A helical minibinder against a bacterial VOC domain-containing protein

The site on this bacterial VOC domain-containing protein posed a problem of mixed chemistry. Its strands and loops set aromatic rings beside histidines, threonines and lysines, so a binder had to cover greasy surface without burying polar groups unpartnered. All structures and binding effects here were computed, and experiments might show something different.

Target sequence: MKITATVAQLRTTDLEGSIHFYTQRLGMTLAFRHQDFYAGIDTGGGTFHLKHTDEADPSVAYVRDAGHFHLYLQTDDAAALAAAFARRGVDIVEDVHETPWATREFVVEDDQGHTLYFGEPLRASP

Starting binder, 87 residues: SDEELEEIRESFINSVPDPGLKAFIEEQADIAKEKAKNAKTEEEKAEAFDEFKEALLQYLEDNDLSEDDIIQAFIVREQVKAWINAL

Structure prediction before any mutation:
Amino acid sequence: MKITATVAQLRTTDLEGSIHFYTQRLGMTLAFRHQDFYAGIDTGGGTFHLKHTDEADPSVAYVRDAGHFHLYLQTDDAAALAAAFARRGVDIVEDVHETPWATREFVVEDDQGHTLYFGEPLRASP
Amino acid sequence: SDEELEEIRESFINSVPDPGLKAFIEEQADIAKEKAKNAKTEEEKAEAFDEFKEALLQYLEDNDLSEDDIIQAFIVREQVKAWINAL
């Protein structure tokens, strides 16, 4: 018996706005969309899902205020990506910095306030 | 292995409670399997999944399914993508 897939789901009160944020501001690809209810976003590293809800997801504030993340997205060039996002008007809430665990990271809030970490590993395997 | 791939196929088919959607996914998975097995390039293999996903989107537009069944269809879509890539 094996786990055959992993799917992350974020909730949004504005599916069109969230699709726009991820595709136009972050440069990701719309994988699928079903009406105003459900969509998939392809990050290049995988696909996560967006589900419409009438009310805001209470996890948004908890994650932001507690310093957790909704998604961790690994990149090969955090500085270049952050600069590209900034040119597109993305709200970068923590500027590019290095961590004690050897990553270069920055933090973004999406249109709903979800916390997205973008991290570049600084030690490559030899 | 062929046995592991068949277990995965049965798993995602049996995860679908709506009988119409289940039969549709089973049929389209069989079509995608034949196309992926006969593919001569990675591009042709990717076309098998492209055809599956387009057929699924059309089915969901043409049929009045519950929200839970729609979510399950898109979860199964992710399983089918991984399954085709492993063929």

The starting binder met the target mainly through helix 4. Its Glu67, Ile70, Ile71, Phe74 and Arg77 lay along the target's Phe32, His34, Phe37 and Tyr38, while Glu78 hydrogen-bonded to target His49 and Gln79 to target Thr4. Helix 1 reached target Lys2 and Thr4. Each variant carried several swaps, all in the binder, and was compared with the best design so far, the incumbent.

1. The first variant combined p.Leu60Val, p.Ile71Leu and p.Glu78Asp. Leu60 had grazed target His34, Ile71 had packed against target Phe37, Tyr38 and Lys51, and Glu78 had lain on target Val7 and Thr47 while bonding to His49. The set seemed to hurt predicted binding severely, and the starting design stayed. No reliable pose emerged. Although conservative, the swaps moved a branch point and shortened an acid's reach, either of which could have spoiled a close fit.

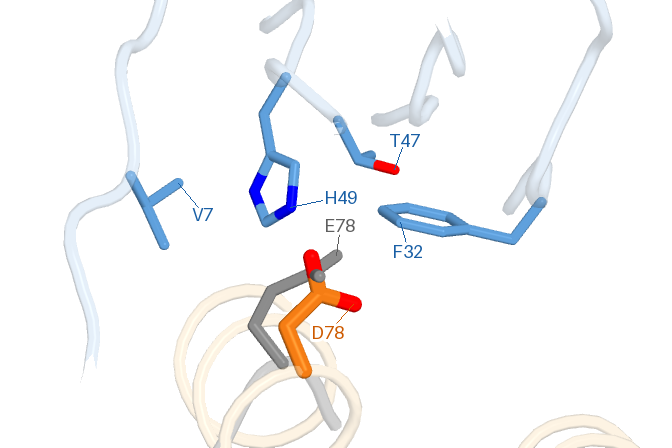
The p.Glu78Asp swap, overlaid on the incumbent's pose near target Val7, Thr47 and His49, with the old side chain gray, the new one orange and target residues blue. Throughout, dashed lines are the polar contacts of just the one model drawn; the text counts only contacts that most of the models share.

2. Next came p.Glu4Leu, p.Phe74Tyr and p.Arg77Ala. Glu4 had formed a salt bridge with target Lys2, Phe74 had packed on target Phe32, His34 and Tyr38, and Arg77 had touched target Phe32 and bonded to the Ala31 backbone. The predicted effect was weaker binding, and the variant was dropped. Tyr74 kept its neighbours and added a hydrogen bond to His34, and binder Lys53 took over the Ala31 bond. However, Leu4 merely rested on Lys2 and Ala77 lost contact, which may have outweighed those additions.

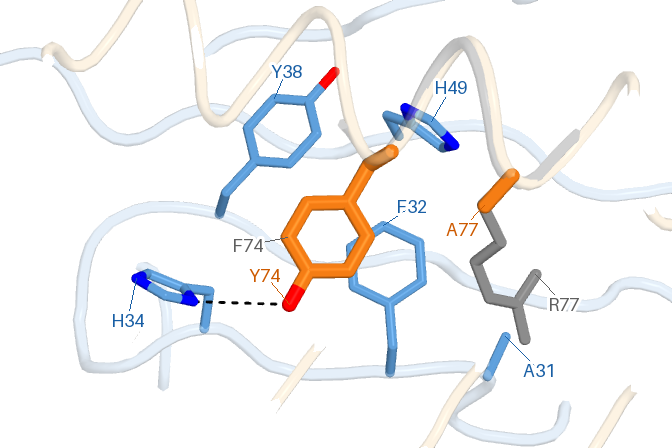
The p.Phe74Tyr and p.Arg77Ala swaps with target Ala31, Phe32, His34 and Tyr38.

3. The swaps p.Pro17Ser, p.Asp64Pro and p.Ala86Glu changed two loop residues and one near the end of helix 4, none in steady contact with the target. Predicted binding went up, and this variant became the incumbent. The new residues made no lasting contact either, so the interface offered no explanation, though altered loop flexibility was a possibility.

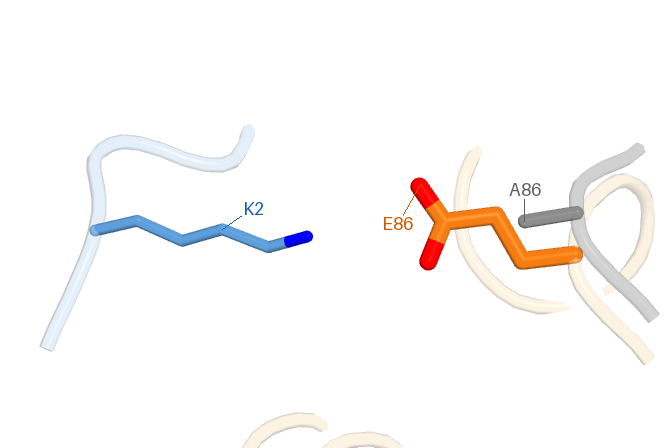
The p.Ala86Glu swap with target Lys2.

4. This variant introduced p.Ile71Pro, p.Phe74Leu and p.Glu78His along helix 4, where the old residues had met target Phe37 and Tyr38, Phe32 and His34, and Val7 and His49, respectively. I read the prediction as a large loss for binding, leaving the incumbent in place. The binder could not be placed with confidence. Proline lacks the amide hydrogen a helix needs and may have distorted it, just as a contacting ring and carboxylate were removed.

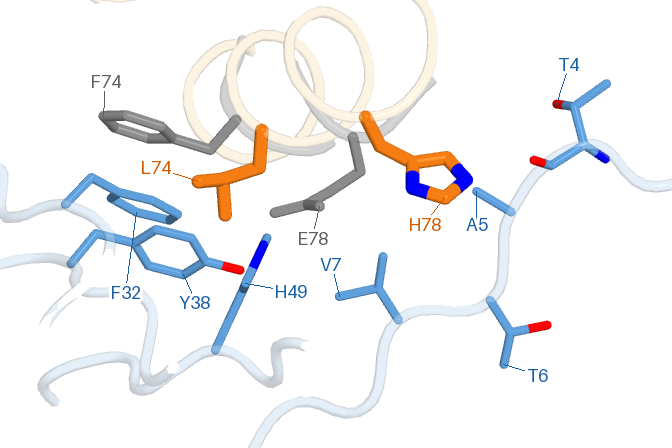
The p.Glu78His and p.Phe74Leu swaps, overlaid on the incumbent's pose, with target Val7, Phe32, Tyr38 and His49.

5. With p.Glu67Trp, p.Phe74Tyr and p.Glu86Asp, the changes fell on Glu67, which had leaned on target Phe37, on Phe74 amid the target's rings, and on the non-contacting Glu86. The modelled result was a steep regression from the incumbent, and no trustworthy pose was found. Tyr74 had allowed one in variant 2, so the bulky tryptophan was a plausible additional burden.

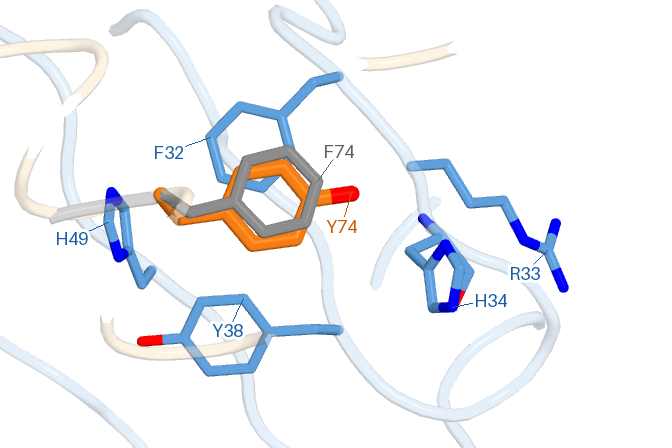
The p.Phe74Tyr swap, overlaid on the incumbent's pose, with target Phe32, His34 and Tyr38.

6. The next set was p.Ile8Val, p.Leu60Trp and p.Phe74His. Ile8 had packed on target Thr4, Leu60 had brushed target His34, and Phe74 had sat against target Phe32, His34 and Tyr38. The combination appeared very damaging to predicted binding and was discarded. The binding mode was uncertain. Histidine offered a smaller, more polar ring to an aromatic patch, and tryptophan may have crowded helix 3.

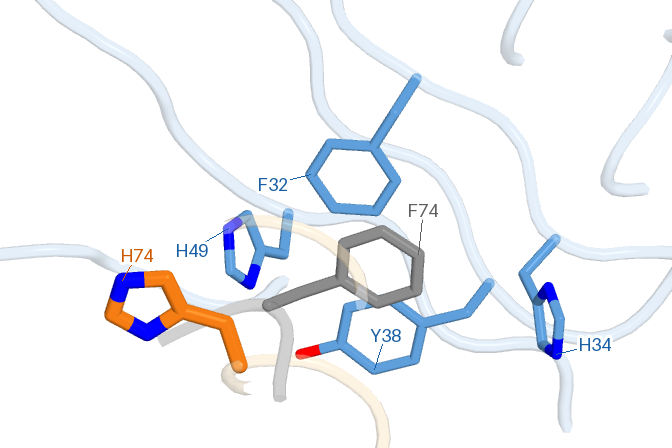
The p.Phe74His swap with target Phe32, His34 and Tyr38.

7. Here p.Leu60Ser and p.Phe74Tyr accompanied p.Glu86Met. Leu60 had skimmed target His34, Phe74 had packed on it and on Phe32 and Tyr38, and Glu86 had lacked a steady partner. Binding was expected to weaken, so the incumbent stood. Ser60 still skimmed His34 and Met86 stayed free, but Tyr74 no longer packed on His34, and binder Glu78 lost its bond to target His49. The added hydroxyl may have shifted the helix, although serine could also have loosened the binder's own packing.

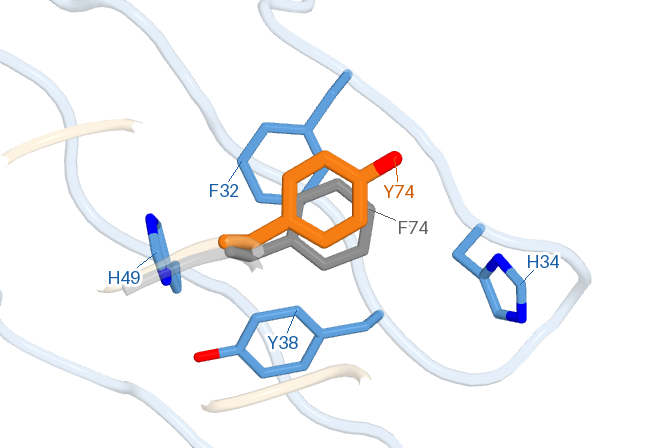
The p.Phe74Tyr swap with target Phe32, His34, Tyr38 and His49.

8. The variant bearing p.Leu60Asn, p.Arg77Val and p.Glu78Thr altered a marginal contact with target His34, Arg77's packing on target Phe32, and Glu78's contacts with target Val7, Thr47 and His49. Computed binding went down, and the swaps were not kept. Asn60 and Val77 preserved the old contacts, while Thr78 held Val7 and the His49 bond but missed Thr47. Elsewhere, binder Lys53 bonded to target Ala31, Gln79 packed on target Ala5, and Lys81 paired with target Asp42. These additions apparently could not offset the shorter residue at 78 or the polar one at 60.

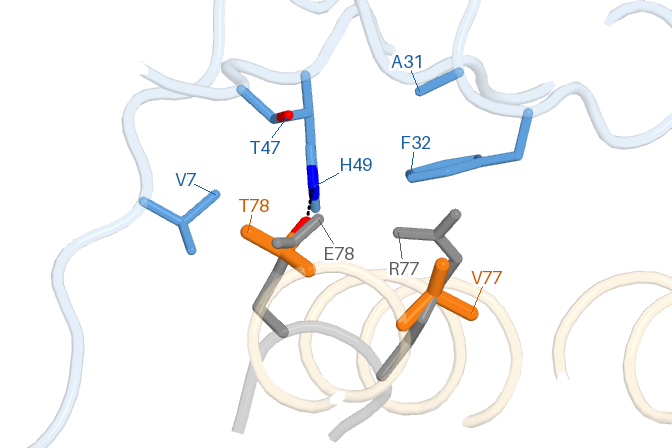
The p.Glu78Thr and p.Arg77Val swaps with target Val7, Phe32, Thr47 and His49.

9. In p.Glu61Gln, p.Phe74Val and p.Glu78Lys, a residue at the fringe of target His34 changed along with the main partners of target Phe32, Tyr38 and His49. I took the prediction as a heavy loss, and the incumbent remained. No dependable pose resulted. Valine probably covered too little of the target's rings, and lysine could not accept a hydrogen bond as glutamate could.

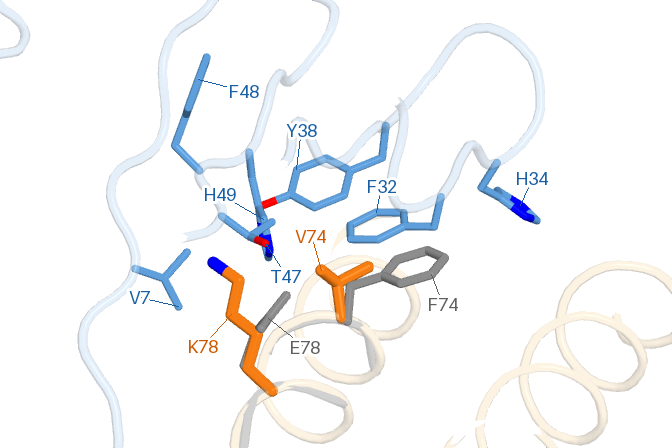
The p.Glu78Lys and p.Phe74Val swaps, overlaid on the incumbent's pose, with target Val7, Phe32, Tyr38 and His49.

10. The swaps p.Leu57Ala, p.Ile71Leu and p.Glu78Ala followed. Leu57 had lightly touched target Phe32 and Arg33, Ile71 had rested on target Phe37, Tyr38 and Lys51, and Glu78 had bonded to target His49. The variant was predicted to fall far behind the incumbent and gave no convincing pose. Alanine at 78 could form no side-chain hydrogen bond, though the other swaps may have contributed.

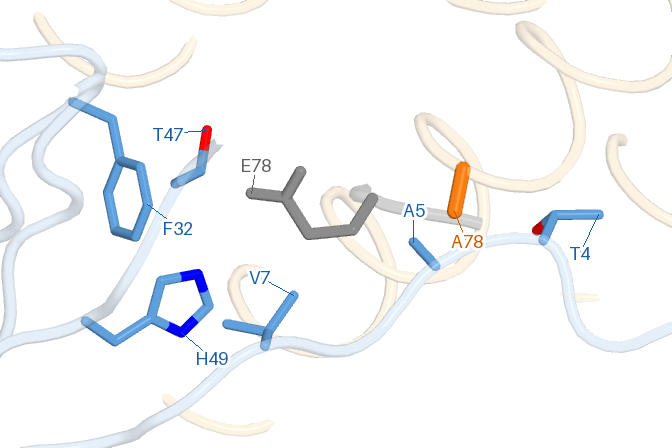
The p.Glu78Ala swap with target Val7, Thr47 and His49.

11. This variant joined p.Glu67Leu, p.Phe74Gly and p.Glu78Val, at residues that had engaged target Phe37, the Phe32 and Tyr38 patch, and His49, respectively. It seemed to harm modelled binding greatly and was set aside. Its placement was unresolved. Glycine removed the ring and favors helices poorly, and valine left His49 without its polar partner, making either a credible cause.

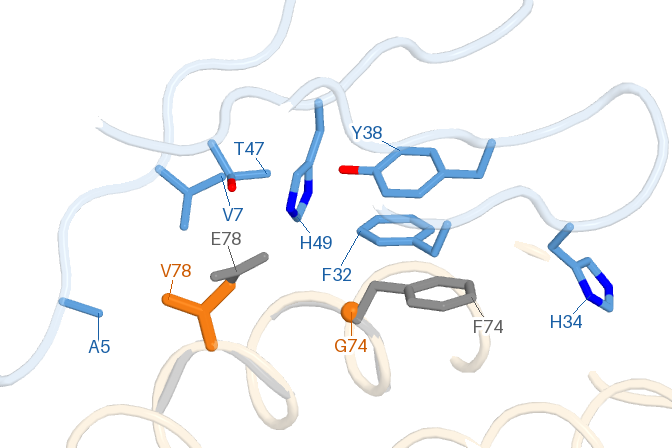
The p.Glu78Val and p.Phe74Gly swaps, overlaid on the incumbent's pose, with target Val7, Phe32, Tyr38 and His49.

12. The set p.Ile25Phe, p.Leu60Pro and p.Ala82Asn involved Ile25 in helix 2, which had no steady target contact, and Leu60 and Ala82, which had just reached target His34 and Thr4, respectively. The computed effect was much weaker binding, so nothing was retained. No firm pose was obtained. Since little direct contact was at stake, damage to the fold, perhaps from proline in helix 3, was a reasonable inference.

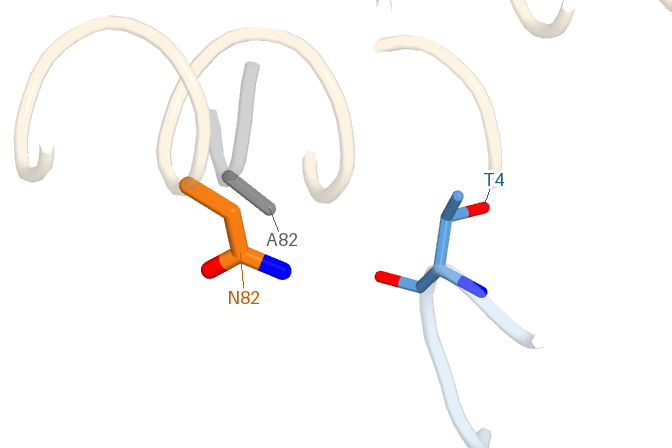
The p.Ala82Asn swap, overlaid on the incumbent's pose, with target Thr4.

13. Next were p.Ile8Ala, p.Arg77Glu and p.Glu78Asp, replacing residues that had packed on target Thr4, on Phe32, and on Val7 and Thr47, respectively. Predicted binding dropped sharply, and the incumbent held. Ala8 lost contact, Glu77 scarcely reached Phe32, and Asp78 kept the His49 bond without the packing. Binder Lys53 gained the bond to target Ala31, but Gln79 lost its bond to target Thr4. The result suggested that hydrogen bonding to His49 was insufficient once the surrounding packing thinned.

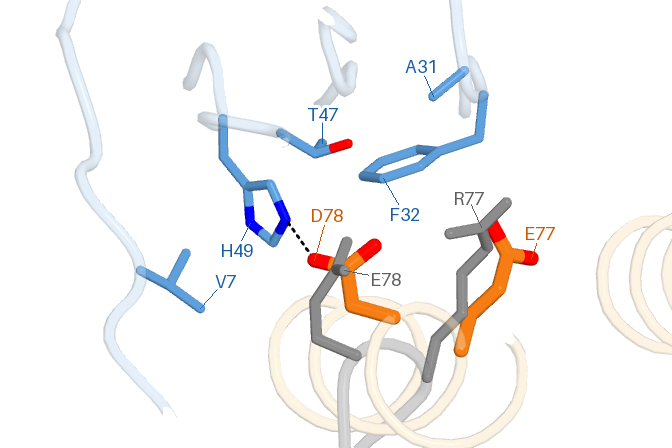
The p.Glu78Asp and p.Arg77Glu swaps with target Val7, Phe32, Thr47 and His49.

14. The variant with p.Lys33Glu, p.Ile70Val and p.Arg77Ser changed the non-contacting Lys33, Ile70 against target His34 and Phe37, and Arg77 against target Phe32. I read it as a gain in predicted binding, and it became the incumbent. Val70 kept its contacts, while Glu33 and Ser77 had no steady ones. Binder Lys53 bonded to the target's Ala31 backbone, Leu57 settled on Phe32, and Glu78 added packing on His49. Smaller side chains may have let the helices sit closer, although removing Arg77 had not sufficed in earlier variants.

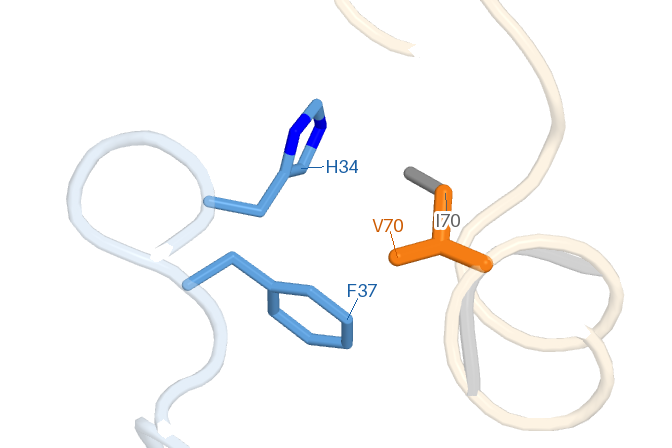
The p.Ile70Val swap with target His34 and Phe37.

15. Then came p.Ile8Glu, p.Ile13Ala and p.Ser77Leu, of which only Ile8 had held a steady contact, with target Thr4. The computed result improved on the incumbent, and all three swaps were carried forward. Glu8 still packed on Thr4, Ala13 remained uninvolved, and Leu77 packed on target Phe32. Binder Ile75 also reached target Val7, and Glu86 formed a salt bridge with target Lys2. Leucine plausibly suited the nonpolar ring, but its share of the gain could not be separated.

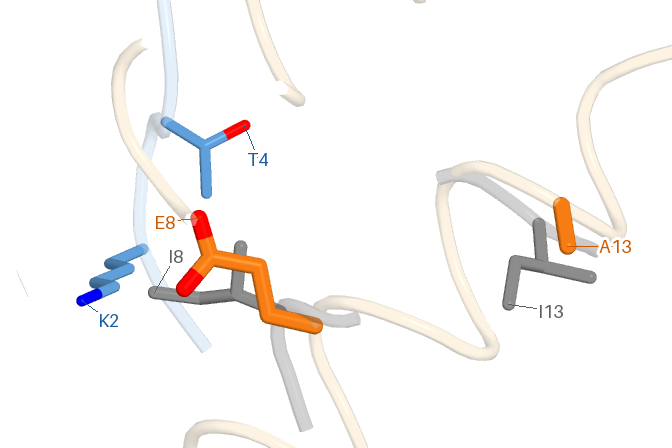
The p.Ile8Glu and p.Ile13Ala swaps with target Lys2 and Thr4.

16. The swaps p.Leu57Phe, p.Glu61Gln and p.Ile71Val affected Leu57 on target Phe32, Glu61 at the edge of target His34 and Gln35, and Ile71 on target Phe37, Tyr38 and Lys51. They seemed to hurt predicted binding badly and were rejected. Phe57 stayed on Phe32, but Gln61 lost contact and Val71 no longer reached Lys51. Binder Glu8 gained packing on target Lys2, whereas Lys53, Ile75 and Leu77 lost their holds on target Ala31, Val7 and Phe32. The larger ring may have displaced its neighbours.

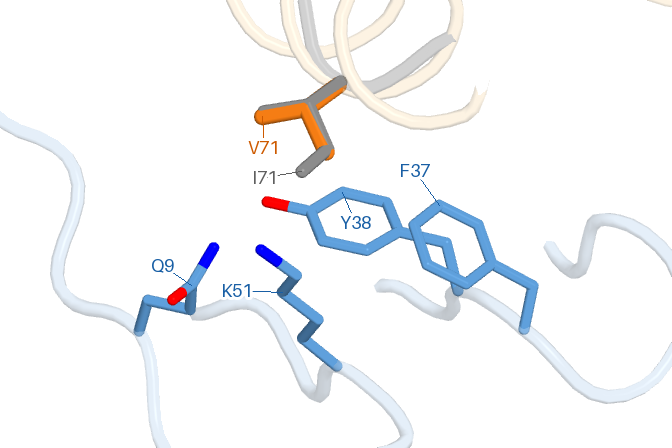
The p.Ile71Val swap with target Phe37, Tyr38 and Lys51.

The best design was variant 15, which accumulated the swaps of variants 3, 14 and 15. It had a confidently modelled interface and was predicted to bind far better than the starting design.

Final binder: SDEELEEERESFANSVSDPGLKAFIEEQADIAEEKAKNAKTEEEKAEAFDEFKEALLQYLEDNPLSEDDVIQAFIVLEQVKAWINEL

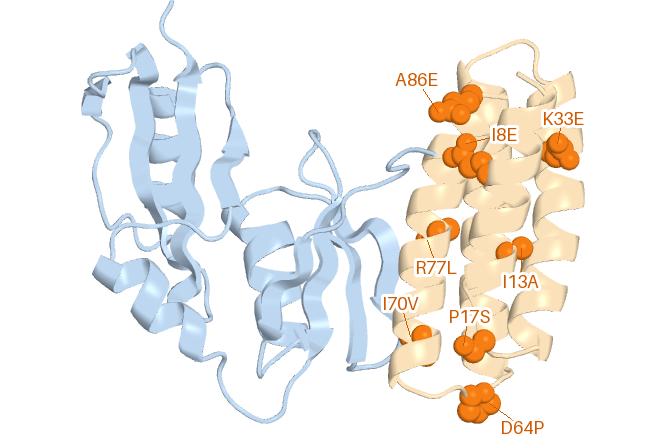
The whole final complex, with the target pale blue, the binder pale orange and side chains that differ from the start as orange spheres.

The predictions favored a helix 4 with Phe74 against target Phe32, His34 and Tyr38, Ile71 against target Phe37, Tyr38 and Lys51, and Glu78 long enough to pack on target Val7 and Thr47 while bonding to His49. Every variant altering these positions fared worse, although no swap was tested alone. Around them, the favored design placed aliphatic side chains on nonpolar target surface: Leu57 and Leu77 on Phe32, Val70 on His34 and Phe37, and Ile75 on Val7. Long charged residues served the rim, with Lys53 bonding to the target's Ala31 backbone, Glu86 pairing with Lys2, and Glu8 and Glu67 resting on Thr4 and Phe37. Positions 8, 70 and 77 left room for change. The predictions argued against smaller or more polar residues at 74, shortening or reversing the charge of Glu78, reshaping Ile71, replacing Leu57 or Leu60, and putting proline or glycine within the contacting helices.